Tuning a nanobody against an archaeal DUF1801 protein

The target is a DUF1801 domain-containing protein from a Euryarchaeota archaeon, or possibly one domain of it.

Target sequence: MKNDKFVFLWSQIVELVKLECEGLNIIREQPGDLRIETLEGRPFVTIRIQRRHVGVYLLPLYYHQHLITKYIDELRKGKTTLYFTQNTNVDEVEIRNLIQNCRTMIGRY

Starting nanobody (VHH): QVQLQESGGGLVQAGGSLRLSCAASGSIDRIGTAGWYRQAPGKQREFVAISTPGWTDYAGSVKGRFTISRDNAKNTVYLQMNSLEPEDTAVYYCNVLVRGKIYWGQGTQVTVSA

Computed backbone of the complex, before any changes:
Amino acid sequence: MKNDKFVFLWSQIVELVKLECEGLNIIREQPGDLRIETLEGRPFVTIRIQRRHVGVYLLPLYYHQHLITKYIDELRKGKTTLYFTQNTNVDEVEIRNLIQNCRTMIGRY
Amino acid sequence: QVQLQESGGGLVQAGGSLRLSCAASGSIDRIGTAGWYRQAPGKQREFVAISTPGWTDYAGSVKGRFTISRDNAKNTVYLQMNSLEPEDTAVYYCNVLVRGKIYWGQGTQVTVSA
């Protein structure tokens, strides 16, 4: 691989997200591609390595944008996708809190 | 809290082999992604190898010569280094993810003599 920080960066984000996803349904997990659904089968979070970033897609955010902090908004490209690059400061607390808050929206999106 | 201890470095002649170990201790349920990096004098630290549960990769300069592996029961990551060259001389560092946090070892010196 030519750019090892995307695999390590992806892995770091995956580990943080999974800490808050106990009991949810991991429907795909392979290097560079994590997909988690609710138990009812609704998409919850997808984390993928793209060519120049790691993308985090959170479907609850489409419907509940009040959950977005200033830190998260600076990562956001479009409505529900967060872009992480080699220059991104990965804030553990912000990411875990976002996932926790999105989890409280299950059944409401 | 997690501590990493690298070991297995030393002096070896060109063409020789070494096996580095990176043992994790402390509050660990499991090791996630792990990697090996190296820093030669006067150079920036560079990537050597990375292991995730389903995938490994290597820097082009070490492919076919180095193998990363792990023993999850011992919370230990290994780097088997074969066909060593003087250009492999460096301090070797491991890193691991544990519960989303990055931990680094202190490094172990590898010296390959001509």

All structures and effects described here come from computation, and none was measured in an experiment. Residues are numbered sequentially along each chain, without an antibody numbering scheme.

The starting design sits along a helix near the target's N-terminus. Binder residues T33 in CDR1, I50 in CDR2, and N95, L97 and I102 in CDR3 gather around target F8. To one side, the binder's W55 and D57 meet target M1, and framework residue F47 touches target D4. To the other, its R99 and K101 reach target L19 and E92, respectively. Each step makes one or more swaps in the template, the best design so far.

1. T33V alters a CDR1 threonine that touches target F8 and S11 and hydrogen-bonds to S11. Predicted affinity falls. The variant cannot be placed reliably, so its contacts are unknown. Valine has nearly the shape of threonine but lacks the hydroxyl, which suggests that the hydrogen bond matters.

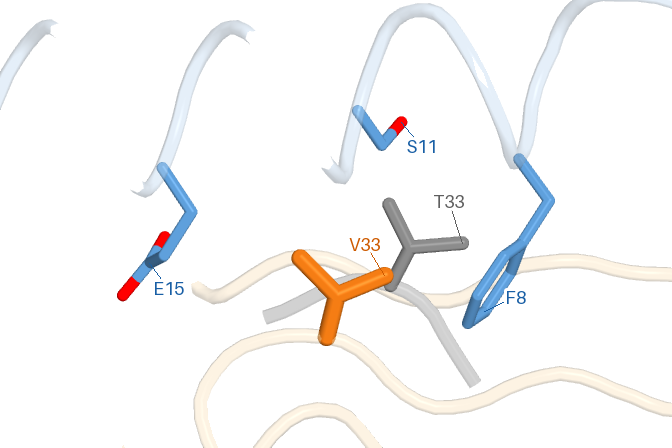
T33V beside target F8, S11 and E15, with the old side chain in gray, the new one in orange and target residues in blue. Here and below, any dashes link polar atoms that lie close in one sampled model; the text goes by what most predictions agree on, which may be fewer bonds.

2. T33G+L97F changes the same threonine together with a CDR3 leucine that lies across target F8, S11, Q12 and E15. The pair underperforms in silico, and its binding geometry is uncertain. Glycine gives up the hydroxyl and the packing, while phenylalanine may crowd the helix, but the two effects cannot be separated.

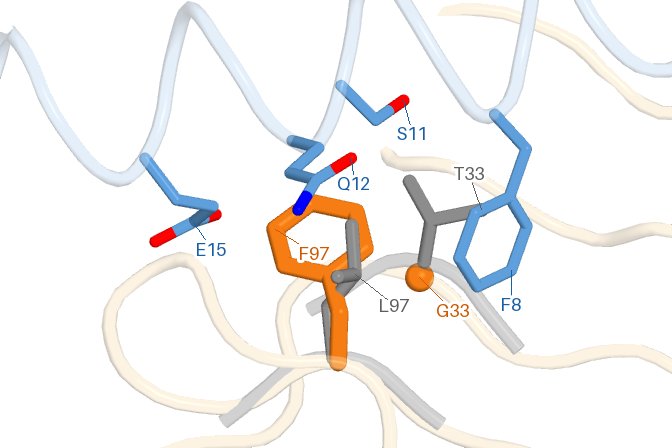
T33G+L97F superposed on the template's pose, with target F8, S11, Q12 and E15.

3. T33Q+D57L replaces the threonine at target F8 and S11, along with a CDR2 aspartate that hydrogen-bonds to the backbone of target M1. The result is a predicted loss. No dependable model of the complex emerges. Glutamine may be too long to reproduce threonine's bond, although either swap could be responsible.

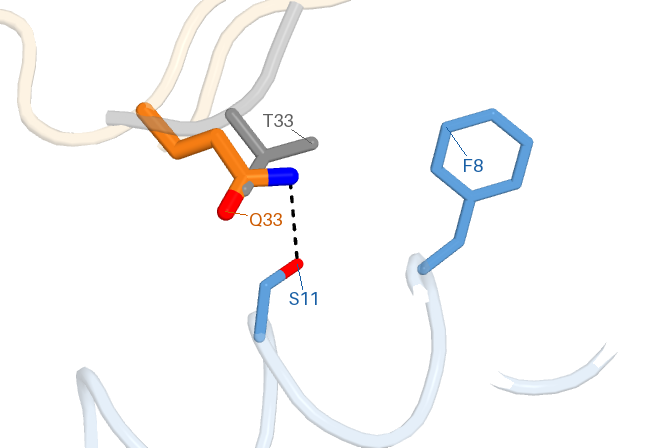
The T33Q swap next to target F8 and S11.

4. W55F exchanges the CDR2 tryptophan that rests on target M1, V7 and P31. Predicted affinity rises, and this variant becomes the template. F55 stays against target V7 and P31, though it does not touch M1 here. The smaller ring may fit this nonpolar patch more easily, but the contacts alone do not explain the gain.

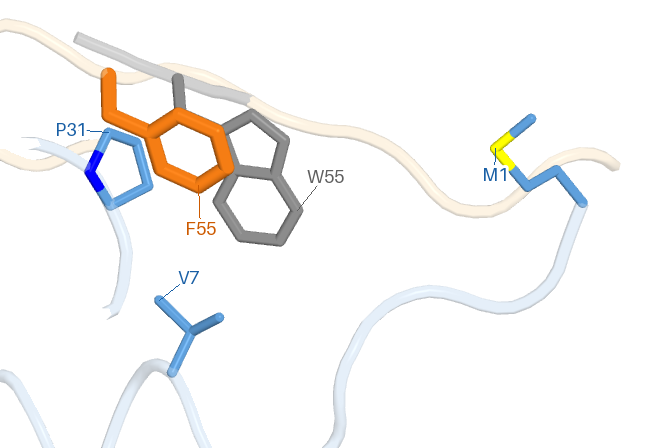
W55F with target M1, V7 and P31.

5. G100A adds a methyl group to a CDR3 glycine whose backbone hydrogen-bonds to target Q12 and E15. The modelled interface deteriorates, leaving the nanobody's position in doubt. Glycine allows backbone angles that other residues resist, and the loop may need them to present its backbone to the helix.

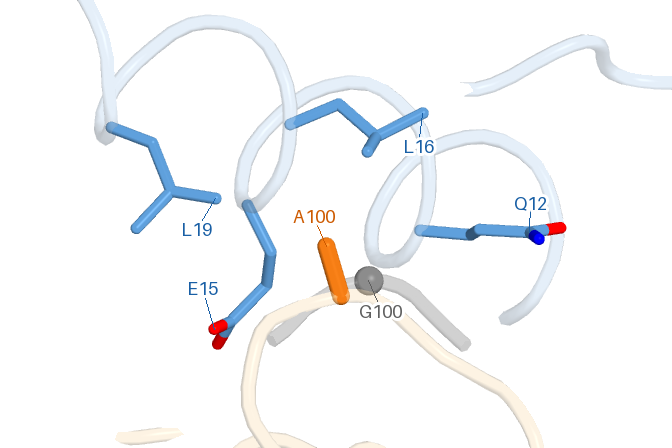
G100A near target Q12, E15, L16 and L19.

6. L97K puts a positive charge in place of the leucine covering target F8, S11, Q12 and E15. Predicted affinity falls sharply. The model is too uncertain to show new contacts. Although lysine could in principle pair with target E15, it probably replaces the branched, nonpolar surface against F8 poorly, and burying a charge is costly.

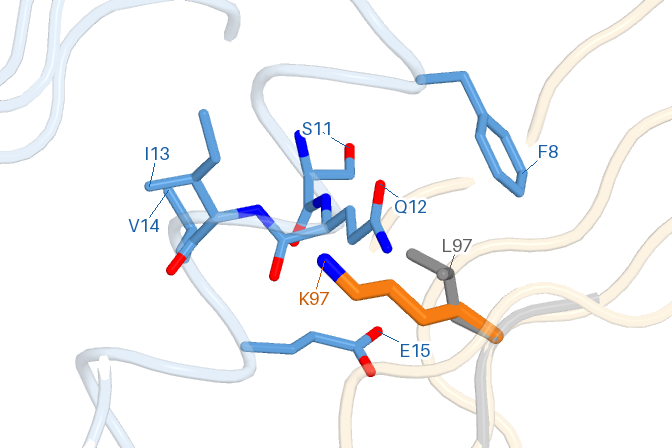
L97K overlaid on the template's pose, with target F8, S11, Q12, I13, V14 and E15.

7. N95F introduces an aromatic ring at the base of CDR3, where asparagine touches target F8. A large predicted loss follows, with no trustworthy arrangement of the two chains. Aromatic rings often pack well together, but several binder side chains already surround F8, and there is probably no room for another ring.

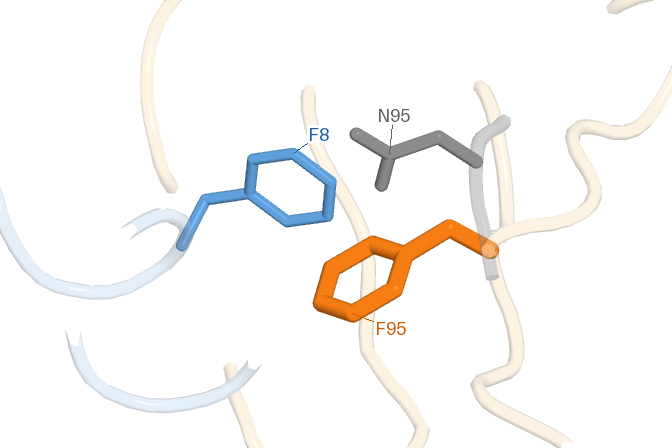
N95F beside target F8.

8. D57M replaces the CDR2 aspartate, which has no stable target contact in the current template. Predicted affinity increases greatly, and the swap joins W55F in the template. M57 lies against target M1, D4 and V7. A flexible, nonpolar chain likely supplies packing that aspartate could not, while removing a negative charge near target D4. The leucine tried here in step 3 came with T33Q, so it says little about whether other nonpolar residues would serve.

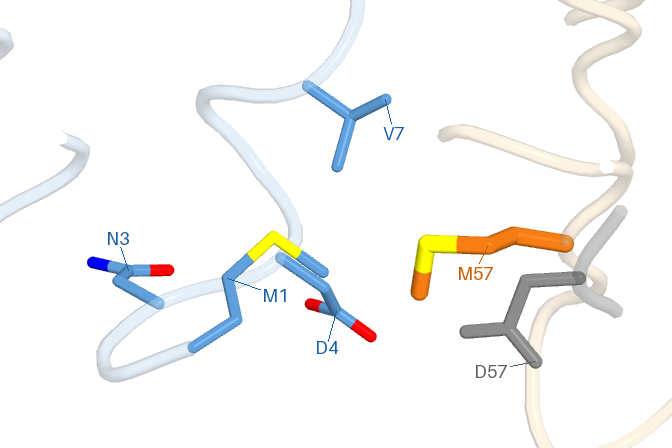
D57M among target M1, N3, D4 and V7.

9. L97G removes the side chain that now contacts target F8, Q12 and E15. This variant underperforms badly in silico and has no reliable docked position. Glycine presumably leaves a hollow over the helix. Taken with the lysine result, this suggests that the position needs nonpolar bulk.

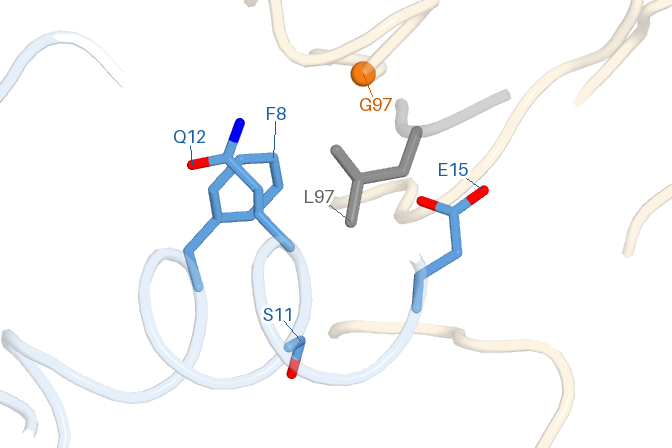
L97G with target F8, S11, Q12 and E15.

10. I50F+L97R changes the CDR2 isoleucine on target V7 and F8, and the leucine on target F8, Q12 and E15. The modelled interface deteriorates severely, and new contacts cannot be assigned. Arginine may share lysine's difficulty at position 97, and a ring at 50 may crowd target F8. I50F is not tested alone, so its share is unknown.

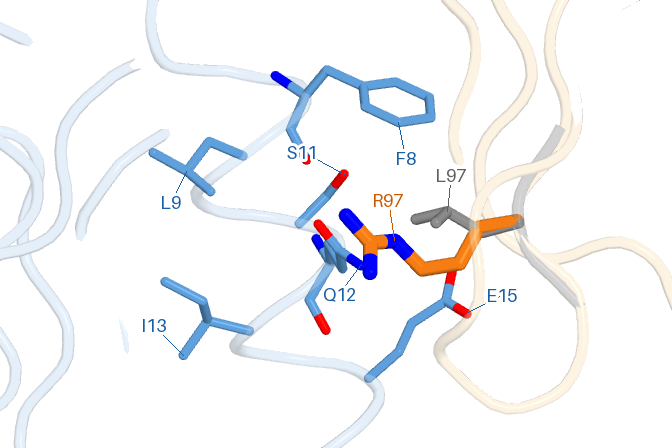
L97R placed on the template's pose, with target F8, L9, S11, Q12, I13 and E15.

11. T52L+R99M alters a CDR2 threonine that grazes target V7 and S11, and a CDR3 arginine that touches target L19 close to the target's own R96. The pair brings a predicted gain, and both swaps enter the template. M99 keeps the contact with target L19, while L52 lightly brushes target V7, W10 and S11. Relief of repulsion between the arginines is a plausible cause, as is extra nonpolar surface at 52, but neither swap can take the credit alone.

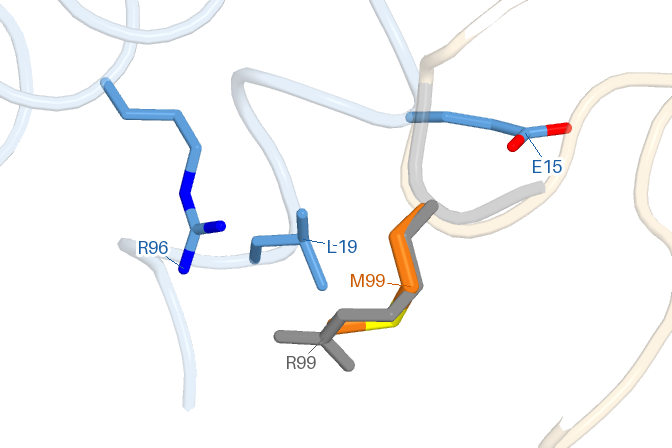
The R99M swap with target E15, L19 and R96.

12. F55S puts a small polar residue where the ring meets target M1 and P31. Predicted affinity decreases. S55 only skims target P31, and other contacts shift: binder L52 reaches P31, L97 picks up target S11, and M57 trades target D4 for M1. These adjustments apparently cannot make up for the missing ring.

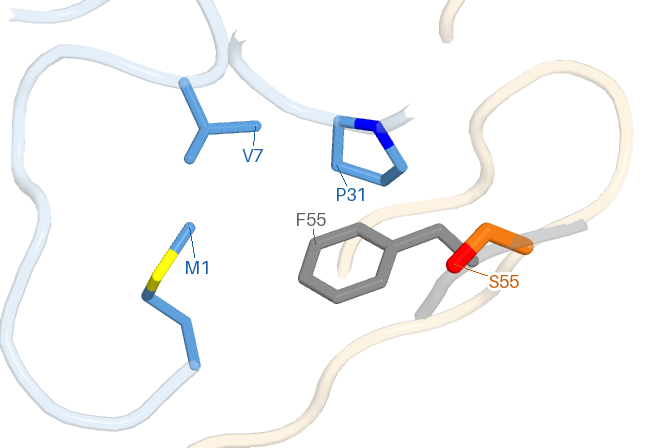
F55S near target M1, V7 and P31.

13. L52S changes the leucine in light contact with target V7, W10 and S11. The variant underperforms the template in silico. S52 retains only a faint touch on target S11, and binder T33 loses its hydrogen bond to that serine. Binder F55 moves from target M1 to W10, M57 moves from target D4 to M1, and L97 gains target S11. Leucine may therefore help seat its neighbours, though this comparison does not show whether it beats the original threonine.

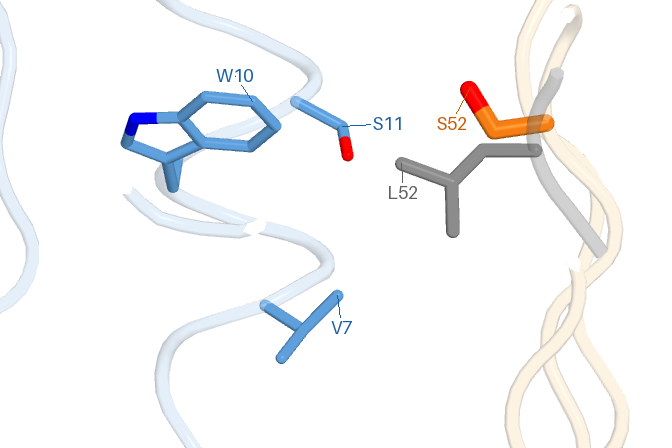
L52S beside target V7, W10 and S11.

14. I102L moves the branch point of a CDR3 side chain that leans on target F8 and Q12. Predicted affinity is essentially unchanged, and the template keeps isoleucine. L102 holds target F8 but lets go of Q12, while binder T33 gains a hydrogen bond to target E15. Either isomer seems able to cover this side of F8.

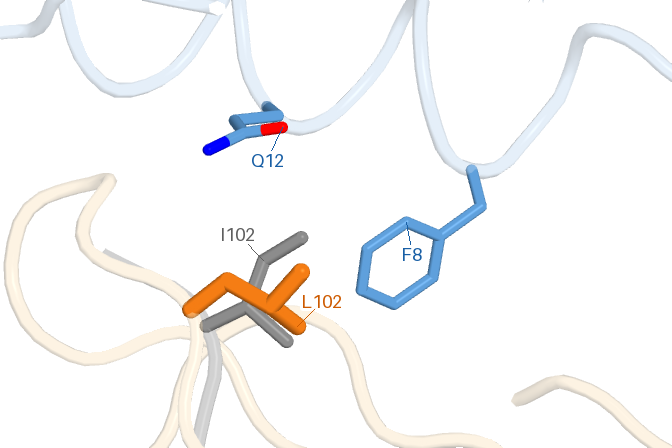
I102L with target F8 and Q12.

15. G100A returns, now on a template that also carries D57M and T52L+R99M, with the glycine backbone still bonded to target Q12 and E15. The predicted loss is large. A100 touches target E15 and L16 and keeps the backbone bond to E15, but the bond to Q12 disappears. Binder L97 and K101 gain contacts with target S11 and E92, respectively. The added packing seems worth less than the close backbone approach that glycine permits.

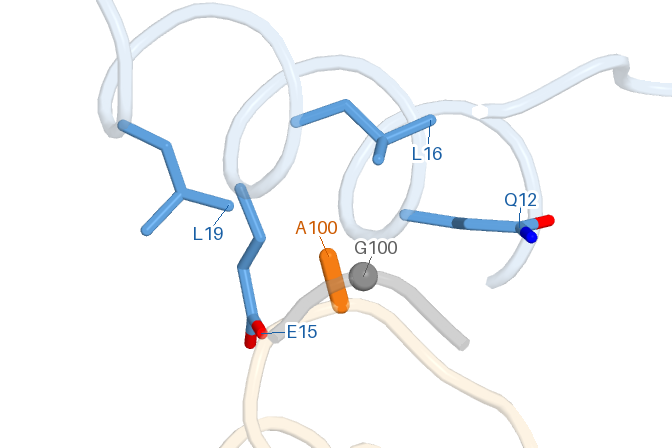
G100A in the current template, with target Q12, E15, L16 and L19.

16. T33V is also tried on this template, where the threonine touches target F8 and S11, hydrogen-bonds to S11 and has a backbone hydrogen bond to target E15. Predicted affinity decreases steeply, and the model settles on no clear binding mode. As in step 1, the likeliest cause is a methyl group standing where target S11 needs a polar partner.

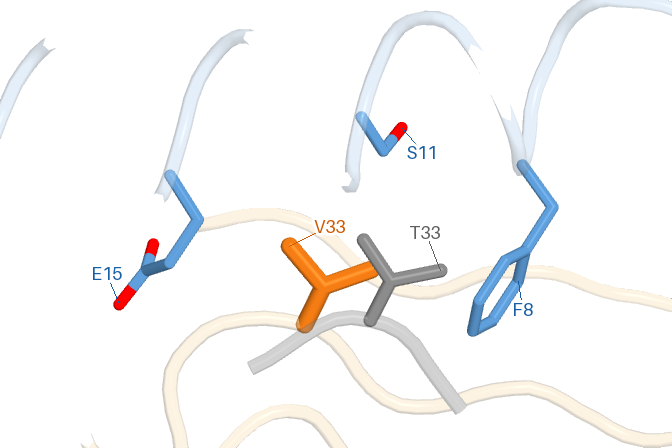
T33V in the current template, with target F8, S11 and E15.

17. F55G removes the ring that rests against target M1 and P31. The modelled interface deteriorates. G55 makes no lasting contact, although binder L52 reaches target P31 and L97 gains target S11. As with serine, the result suggests that this nonpolar patch is better covered by a ring.

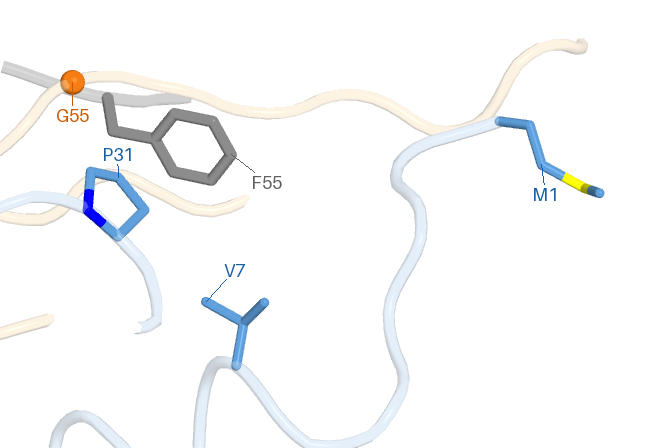
F55G with target M1, V7 and P31.

The best design overall is the template from step 11, W55F+D57M+T52L+R99M. It far outperforms the starting nanobody in silico, and its interface is predicted with confidence.

Final sequence: QVQLQESGGGLVQAGGSLRLSCAASGSIDRIGTAGWYRQAPGKQREFVAISLPGFTMYAGSVKGRFTISRDNAKNTVYLQMNSLEPEDTAVYYCNVLVMGKIYWGQGTQVTVSA

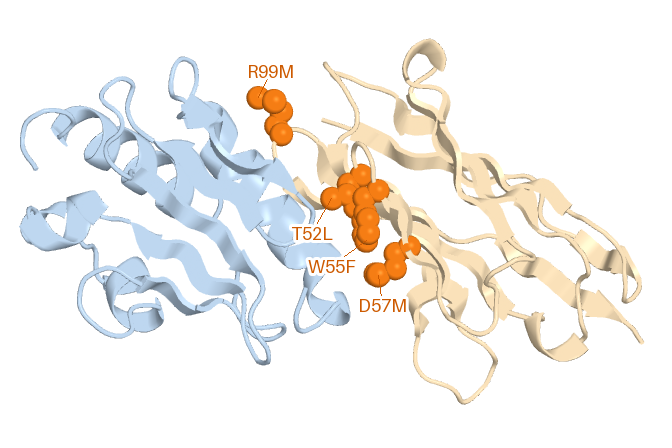
The whole final complex, with the target in pale blue, the binder in pale orange and side chains that differ from the start as orange spheres.

Against this target, the predictions favor a snug enclosure of target F8 by binder T33, I50, N95, L97 and I102. Position 33 does best with threonine, whose short side chain offers a hydroxyl to target S11. Position 97 favors leucine, position 95 prefers compact asparagine to a ring, and position 102 accepts isoleucine or leucine. Glycine is favored at 100, where the binder's backbone bonds to target Q12 and E15.

The predicted gains lie around this core, in uncharged, nonpolar side chains. They come from phenylalanine at 55 over target P31, methionine at 57 against target D4 and V7, and the pairing of leucine at 52 with methionine at 99, the latter beside target L19. The predictions argue against a positive charge or a gap at 97, an aromatic ring at 95, loss of the hydroxyl at 33, even a methyl group at 100, and very small residues at 52 or 55. They also suggest, less directly, keeping like charges away from target D4 and R96.